The target is a DUF3710 domain-containing protein from Corynebacterium.

Target sequence: MWPFGKKSDEDKQDIQPEDTTAAEVTTEADAEEDAVPADAREAMMGPFDSHDVDVDELNFSDFASGFVDLGSMHIPLPHEAQVQVEMGETGPKLVHFVTEAGRITPVAFAAPTSGGLWDEVKNEIITGFQQDQLEVSVERGPWGDEIVGVAPNAVMRVIAAEGPRWMMRLVVAGPAETAAQLHKTAHGILARTVVTRSDSPIPAGQSLPVVLPAPMVESLKEAIQAREAELAQQNNPEAGNSAE

Starting nanobody, numbered sequentially along the chain: DVQLVESGGGLVQPGGSLRLSCAASGRTFDTYTMGWFRQAPGKEREFVVAIPRSSSPDDAVSLEGRFTISRDNAKNTVYLQINSLRPEDTAVYYCASFTLTIDFDTYILTIKLYWGQGTLVTVSS

Computed backbone of the complex, before any changes:
């Protein structure tokens, strides 16, 4: 399977460009306009809970060139963005979406059913930004308070949205000159993300596990094997050491 | 950066065949996974077939065996052979590639996705 492609859109397509592009609210998708307000609002505004949507029926092709399925998060890959993954000892640790405007780092957390995790976490973020000598402010966004930290060469923004037993957080970081565009992109990602909270017992405040899509794992194995072969060749001068 | 340029699209009759080409420029072609997608009028872009960096063409048959991908690493080109064409195969066909690199000092992976601009295949009598 391709790591960024849509799964199956053969017989059912949610982009209806045949009729004017009443862009499918779930993205470039086309109009189906029975005007179901709750469904239309849910389809327009994520992050979604995986129990409430079918990821295979979502259509965001006006915003994204594909999706990255990380298990706990199904995230649109904005056009021309690239993915960077920080690997830990047991697997992926952090996933970054890197654009020309800057970087966006999504993390999903286990959250209490009672809510309120963002209110606790945002105070810690504000304190941490102040300790790092950032100029801190709070702005109101579509999902609630957003924390902004300004440094001489960078603007940081933290955005969160809460769902059933989870909280989705984006850390947005980039130059001041592109901060507005990066902020708009981050809102677009968050609005189109699906979060999957399994039944696994994970303490509130702890990040949900992420996994790499299988095609990325296969490419990673190939890269490691190539590195090992290169090192073996360097340790065997008769095998092909030639200064050029 | 990598640029992908498709060619070979055109008008064909049902039951005919067509061979699409995708020329890659930029970085070394042999480090890429290559694939074909298509987007029919009024539909989402859909995956057709892909070929890994080191695979033979026989590993990549799709759509009831009518679509075959192959690559020529010396020419930095991937091909899509489309046989027994049907009107439902009418679409813009896109070449795509992704790369994965790893920094072995930091263990940061970088994954990039590249698209061509597409070539139109029209199947009609």

All structures and binding effects described here are computed, not measured.

The first mutant pairs F98P with K112G in CDR3. In the starting parent, F98 rests against target W2, P3 and S219, and K112 against target Q82. The mutant is predicted to bind far less strongly than the parent. No reliable bound structure emerges. Proline restricts the backbone and glycine loosens it, so either could disturb the loop.

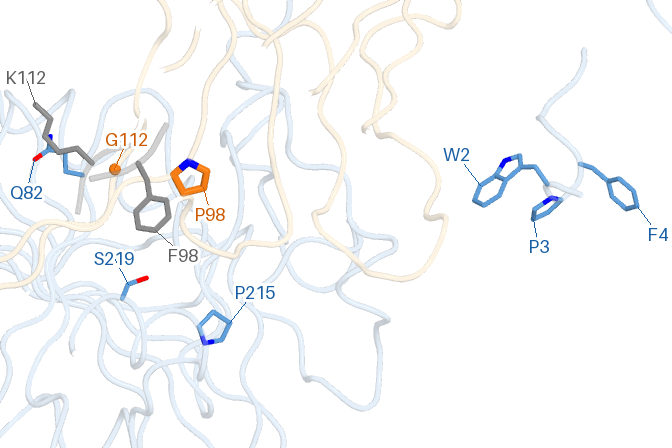
F98P and K112G near target W2, P3, Q82 and S219, with old side chains gray, new ones orange and target residues blue. Throughout, dashed lines are the polar contacts of just the one model drawn; only those that persist from model to model count as bonds in the text.

L109Q and T110S alter a stretch that runs along a target strand. L109 makes a backbone hydrogen bond with target V85 and packs against V85, M87 and L220, while T110 touches target Q84. With these substitutions, the modelled binder holds the target much less firmly. Its placement is uncertain. A polar amide probably suits the greasy site at 109 poorly, though T110S may contribute.

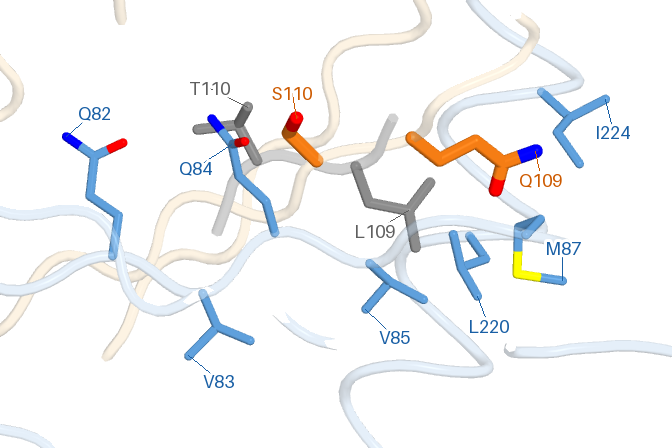
L109Q and T110S with target Q84, V85, M87 and L220.

Next come L100M and Y107R. L100 lies on target helix residues M216, S219 and L220, and Y107 hydrogen-bonds to target M87, backbone to backbone. Here the prediction is that binding is essentially flat. M100 keeps leucine's partners. R107 retains the backbone bond, packs on target M87 and forms a salt bridge with target E89, to no net benefit. Neither substitution is kept.

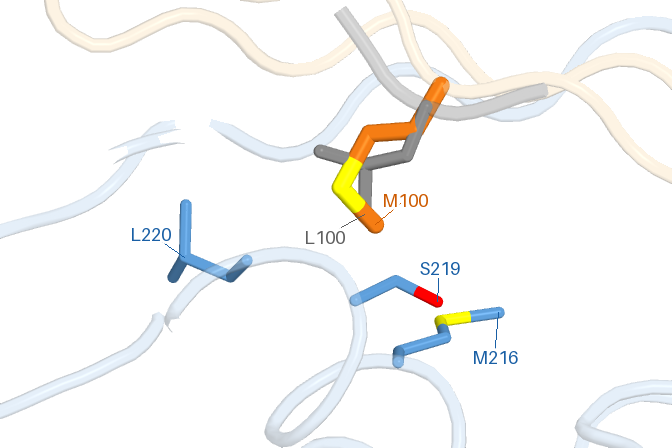
L100M with target M216, S219 and L220.

L100M is then combined with L109V, changing the leucine on the target helix and the one that reaches target V85, M87 and L220. If you make both, predicted binding goes down. M100 again preserves its contacts. V109 keeps the backbone bond and target L220 but no longer packs on V85 or M87. Since L100M was tolerated before, the shorter valine is the likelier cause.

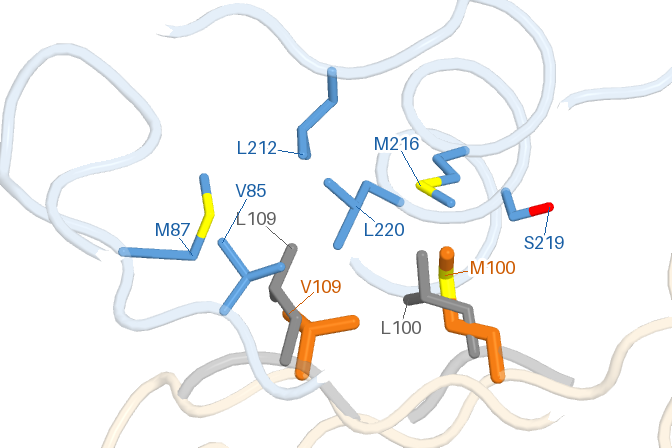
L109V and L100M with target V85, M87, M216, S219 and L220.

A96Y and L109F put aromatic rings in place of an alanine touching target W2 and the leucine between the target's strand and helix. The computed outcome is a strongly destabilized complex. There is no dependable pose to inspect, but either ring could crowd a site that held a smaller side chain.

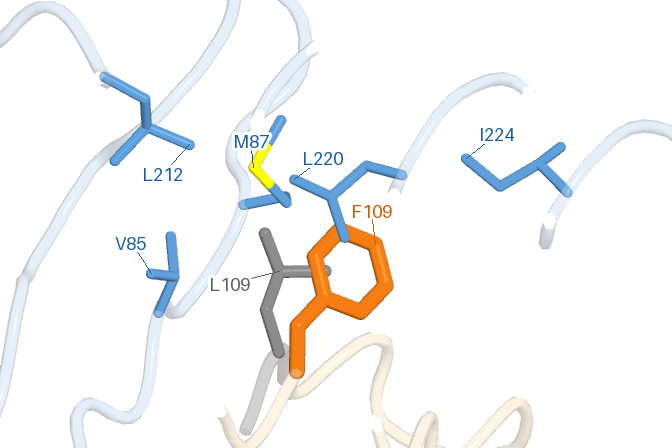
L109F with target V85, M87, L212 and L220.

Another mutant carries Y107L, I111L and K112T. Y107 and I111 form backbone bonds with target M87 and V83 respectively, I111 also packs on target V83 and M216, and K112 touches target Q82. Introduce all three and you get a predicted decline in binding. The backbone bonds survive and T112 hydrogen-bonds to target Q82, but L111 loses its packing on V83. The binder shifts, taking T33, A96 and F98 off target W2, which may account for the cost.

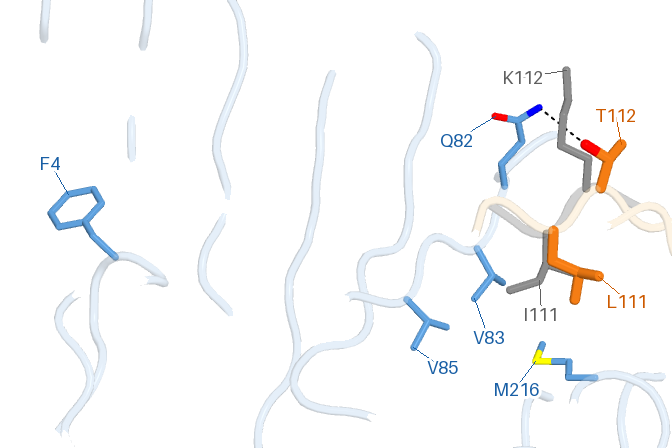
I111L and K112T with target Q82, V83 and M216.

T33S, Y107A and I108L change a CDR1 contact with target W2, the backbone partner of target M87, and a contact with target Q84. This mutant is expected to bind less strongly than the parent. A107 keeps its backbone bond and touches target M87, and L108 adds target E86. However, S33 leaves W2 and only grazes target S219, which F98 loses as the pose moves. Weaker enclosure of the tryptophan is a plausible reason.

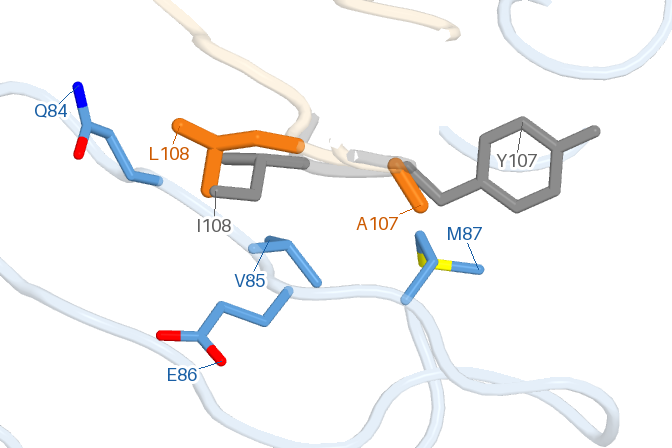
Y107A and I108L with target Q84, E86 and M87.

Y32I, F98A and L100M are tested together. Y32 has no lasting target contact, F98 touches target W2, P3 and S219, and L100 sits on the target helix. With this set, the modelled binder holds the target more firmly. I32 gains target F4, A98 keeps W2 and P3, and M100 keeps its helix contacts. In the shifted pose, binder A60 meets target K7, while L109 loses target L220 and L113 loses target F4. Removing two rings may let the target's N-terminal segment settle better, though no single substitution can be credited. This mutant becomes the parent.

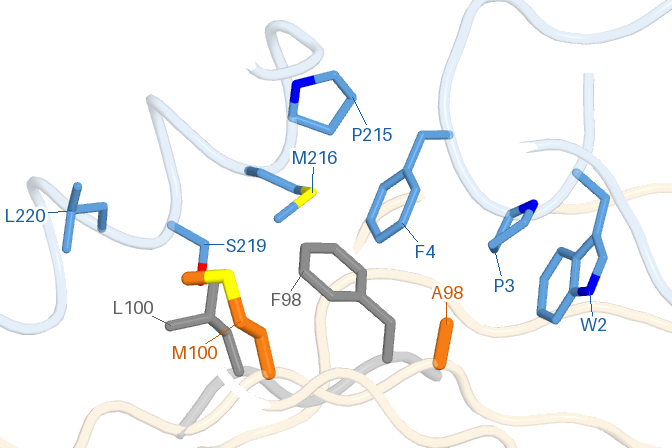
F98A and L100M with target W2, P3, M216, S219 and L220.

L109F is now paired with K112H. In this parent, L109 packs on target V85 and M87, and K112 on target Q82. The computed call is that binding is down. F109 adds target M216 and L220, but H112 only brushes Q82. Binder P52 and I108 gain contacts, whereas M100 loses target M216, A98 loses target P3 and A60 loses target K7. The ring may gain its contacts at the expense of its neighbors.

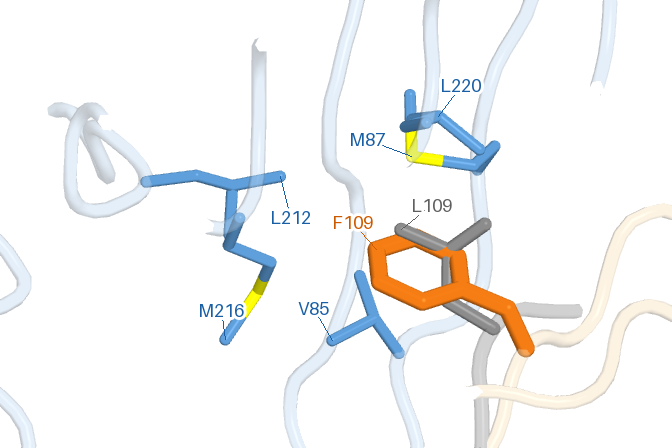
L109F with target V85, M87, M216 and L220.

I102V and Y107L replace an isoleucine on target L220 and the tyrosine whose backbone pairs with target M87. If you make these, predicted binding goes up. V102 touches both L220 and A223 of the target, and L107 keeps the backbone bond. As the binder shifts, I108 regains target Q84 and A60 leaves target K7. The smaller valine may nest better against the helix, though its effect cannot be separated from that of Y107L. Both are carried into the new parent.

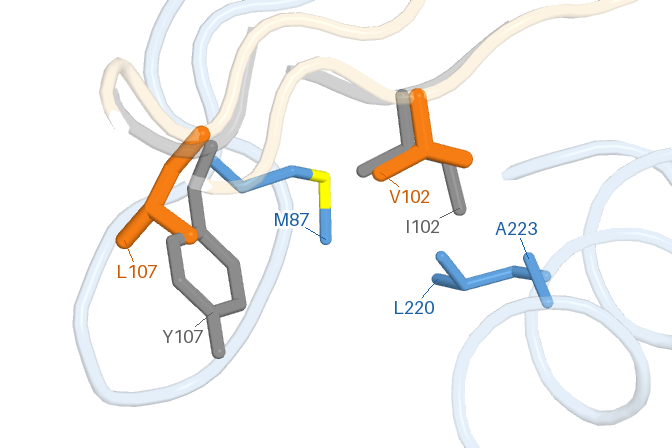
Y107L and I102V with target M87, L220 and A223.

In the T31I and K112T mutant, the first position has no stable target contact and the second rests on target Q82. The predicted outcome leaves the complex about as stable as before. The pose moves, I31 still finds no partner, and T112 hydrogen-bonds to Q82. That bond seems a fair exchange for lysine's packing, and the parent is retained.

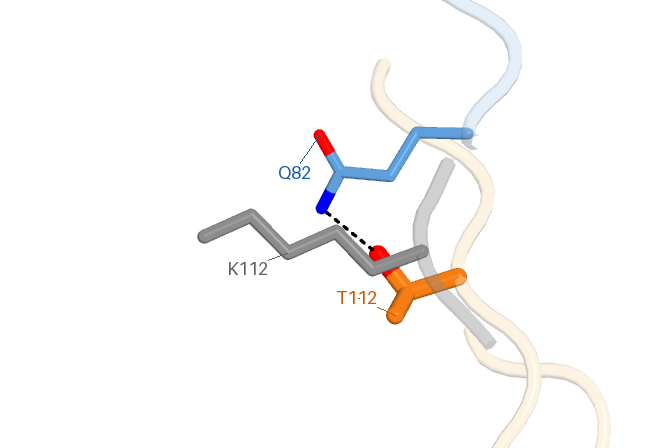
K112T with target Q82.

M34F, L109F and T110I enlarge residues that respectively graze target W2, pack on target V85 and M87, and touch target Q84. Introduce them and you get a steep decline in predicted binding. F34 and I110 keep the same partners and F109 adds target L220, but M100 loses target M216 and V102 loses L220. Phenylalanine again appears to interfere with helix packing. M34F could also strain the nanobody core, where this position usually points.

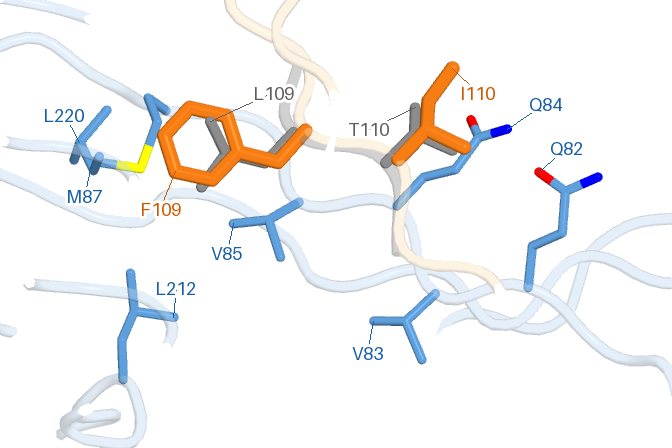
L109F and T110I with target Q84, V85, M87 and L220.

T33N, G35A and F104V span CDR1 and CDR3. T33 packs on target W2 and P3 and hydrogen-bonds to the P3 backbone, G35 lies at the edge of W2, and F104 covers target A223, I224 and R227. The mutant is predicted to bind far less strongly than the parent. N33 preserves threonine's contacts, A35 packs on W2, and V104 loses I224. The shifted pose adds a salt bridge from binder D105 to target R227 and packing of L107 on target M87. Lost helix coverage or crowding of W2 could be responsible, but the contacts hardly explain so large a drop.

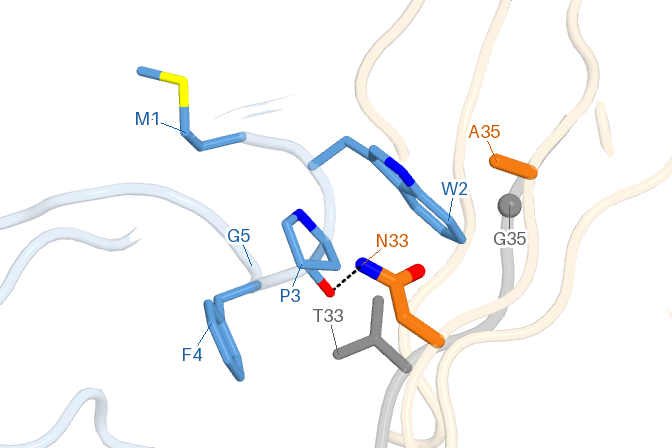
T33N and G35A with target W2, P3 and F4.

T33W and S97I replace the threonine that holds target W2 and P3 and a serine that just reaches W2. With both, the modelled binder holds the target less firmly. W33 packs on target M1, W2 and P215 but gives up the P3 hydrogen bond, and I97 has no steady partner. Binder F47 picks up P3 in place of L113, while I32 and I111 both lose target F4. The bulky indole probably displaces the target's N-terminal segment.

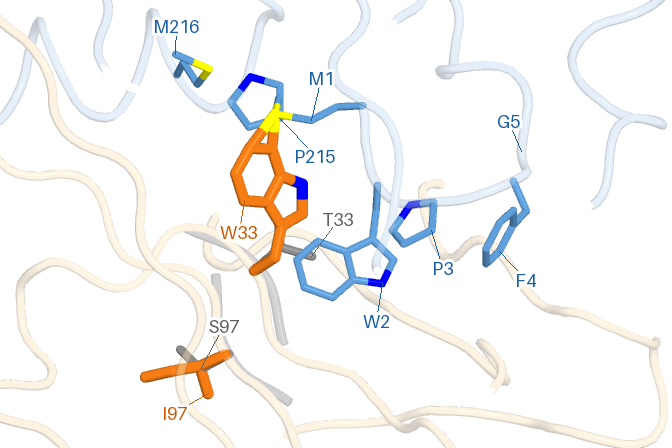
T33W and S97I with target M1, W2, P3, F4 and P215.

A98D, M100F and I111Y alter the alanine on target W2, the methionine on the target helix, and the isoleucine on target F4, V83 and M216. The prediction is that binding is sharply down. D98 stays against W2, F100 keeps the helix contacts, and Y111 trades packing on V83 for target L77. The binder shifts: L109 gains target L212, but L113 loses L77, I32 loses F4 and T33 loses its hydrogen bond. A carboxylate in a nonpolar site and the added bulk are both plausible penalties.

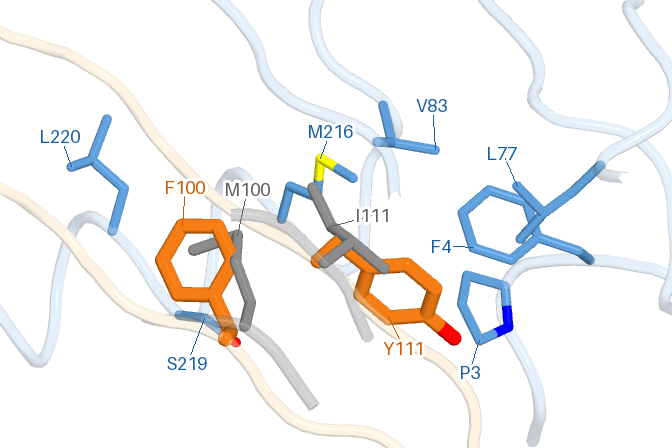
I111Y and M100F with target F4, L77, V83, M216 and L220.

S97W, L107E and I111M change a marginal contact with target W2, the backbone partner of target M87, and the isoleucine on target F4, V83 and M216. If you make all three, predicted binding goes down heavily. W97 makes no lasting contact, and both backbone bonds persist, but M111 packs only on V83. In the altered pose, binder I32, T33 and F47 all lose interactions with the target's N-terminal segment. Strand pairing alone seems unable to make up for that.

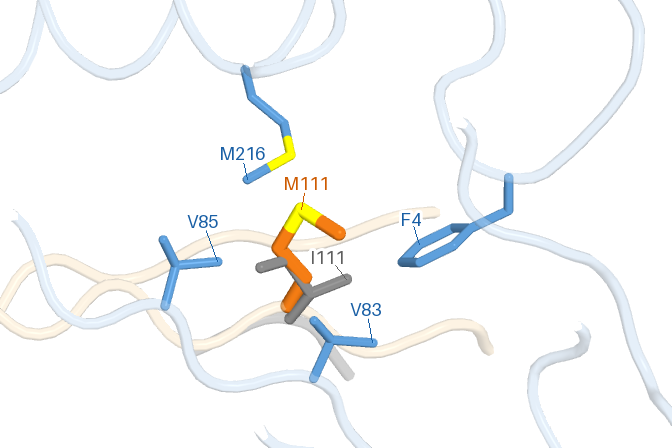
I111M with target F4, V83 and M216.

R53G and L107F replace a CDR2 arginine that forms a salt bridge with target E222 and the leucine paired with target M87. The computed outcome is a destabilized complex. F107 keeps the backbone bond and adds packing on M87, but G53 contacts nothing consistently. The pose moves, I32 loses target F4, T33 loses its hydrogen bond, and binder E44 leaves target D62. The missing salt bridge may have helped orient the binder.

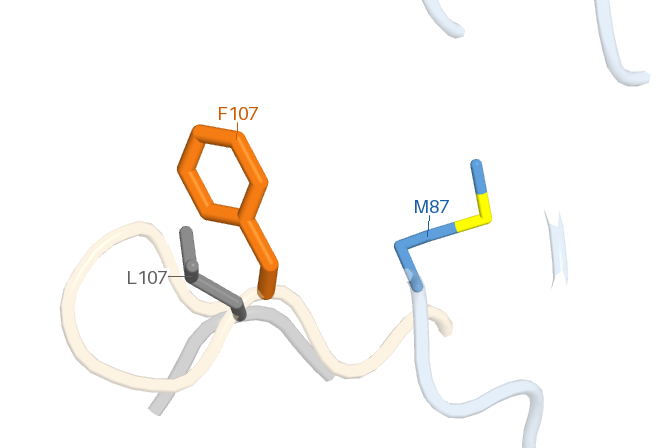
L107F with target M87.

The best design overall carries Y32I, F98A, L100M, I102V and Y107L. It has a confidently modelled interface and is predicted to bind far better than the starting nanobody.

Final sequence: DVQLVESGGGLVQPGGSLRLSCAASGRTFDTITMGWFRQAPGKEREFVVAIPRSSSPDDAVSLEGRFTISRDNAKNTVYLQINSLRPEDTAVYYCASATMTVDFDTLILTIKLYWGQGTLVTVSS

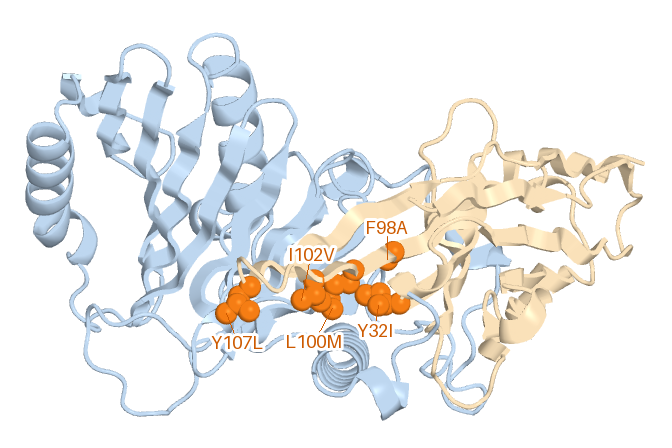
The whole final complex, with the target pale blue, the binder pale orange and the side chains that differ from the start as orange spheres.

The predictions favor a binder that holds three parts of this target together. The first is the N-terminal segment. Target W2 is enclosed by binder T33, F37, F47, A50, A96, A98 and L113, while T33 hydrogen-bonds to the target P3 backbone and I32 and I111 hold target F4. Small, uncharged side chains are favored at 96 and 98, with threonine at 33 and glycine at 35.

The second is the target strand from Q82 to M87, which pairs with the backbone of binder 107, 109 and 111. Leucine at 109 and isoleucine at 111 are preferred, as every mutant replacing either is predicted to bind worse. Position 107 keeps its backbone bond with varied side chains, and 112 appears to accept lysine or threonine.

The third is the target helix from M216 to R227. Here the models favor methionine or leucine at binder 100, a compact branched residue at 102, phenylalanine at 104, and arginine at 53 opposite target E222.

Because the substitutions came in groups, these preferences are inferences. The predictions argue against proline or aspartate at 98, polar or shortened side chains at 109, and aromatic rings at 33, 96, 109 or 111. An extra contact or salt bridge is no assurance of a gain, especially when it comes with a looser hold on target W2, P3 and F4.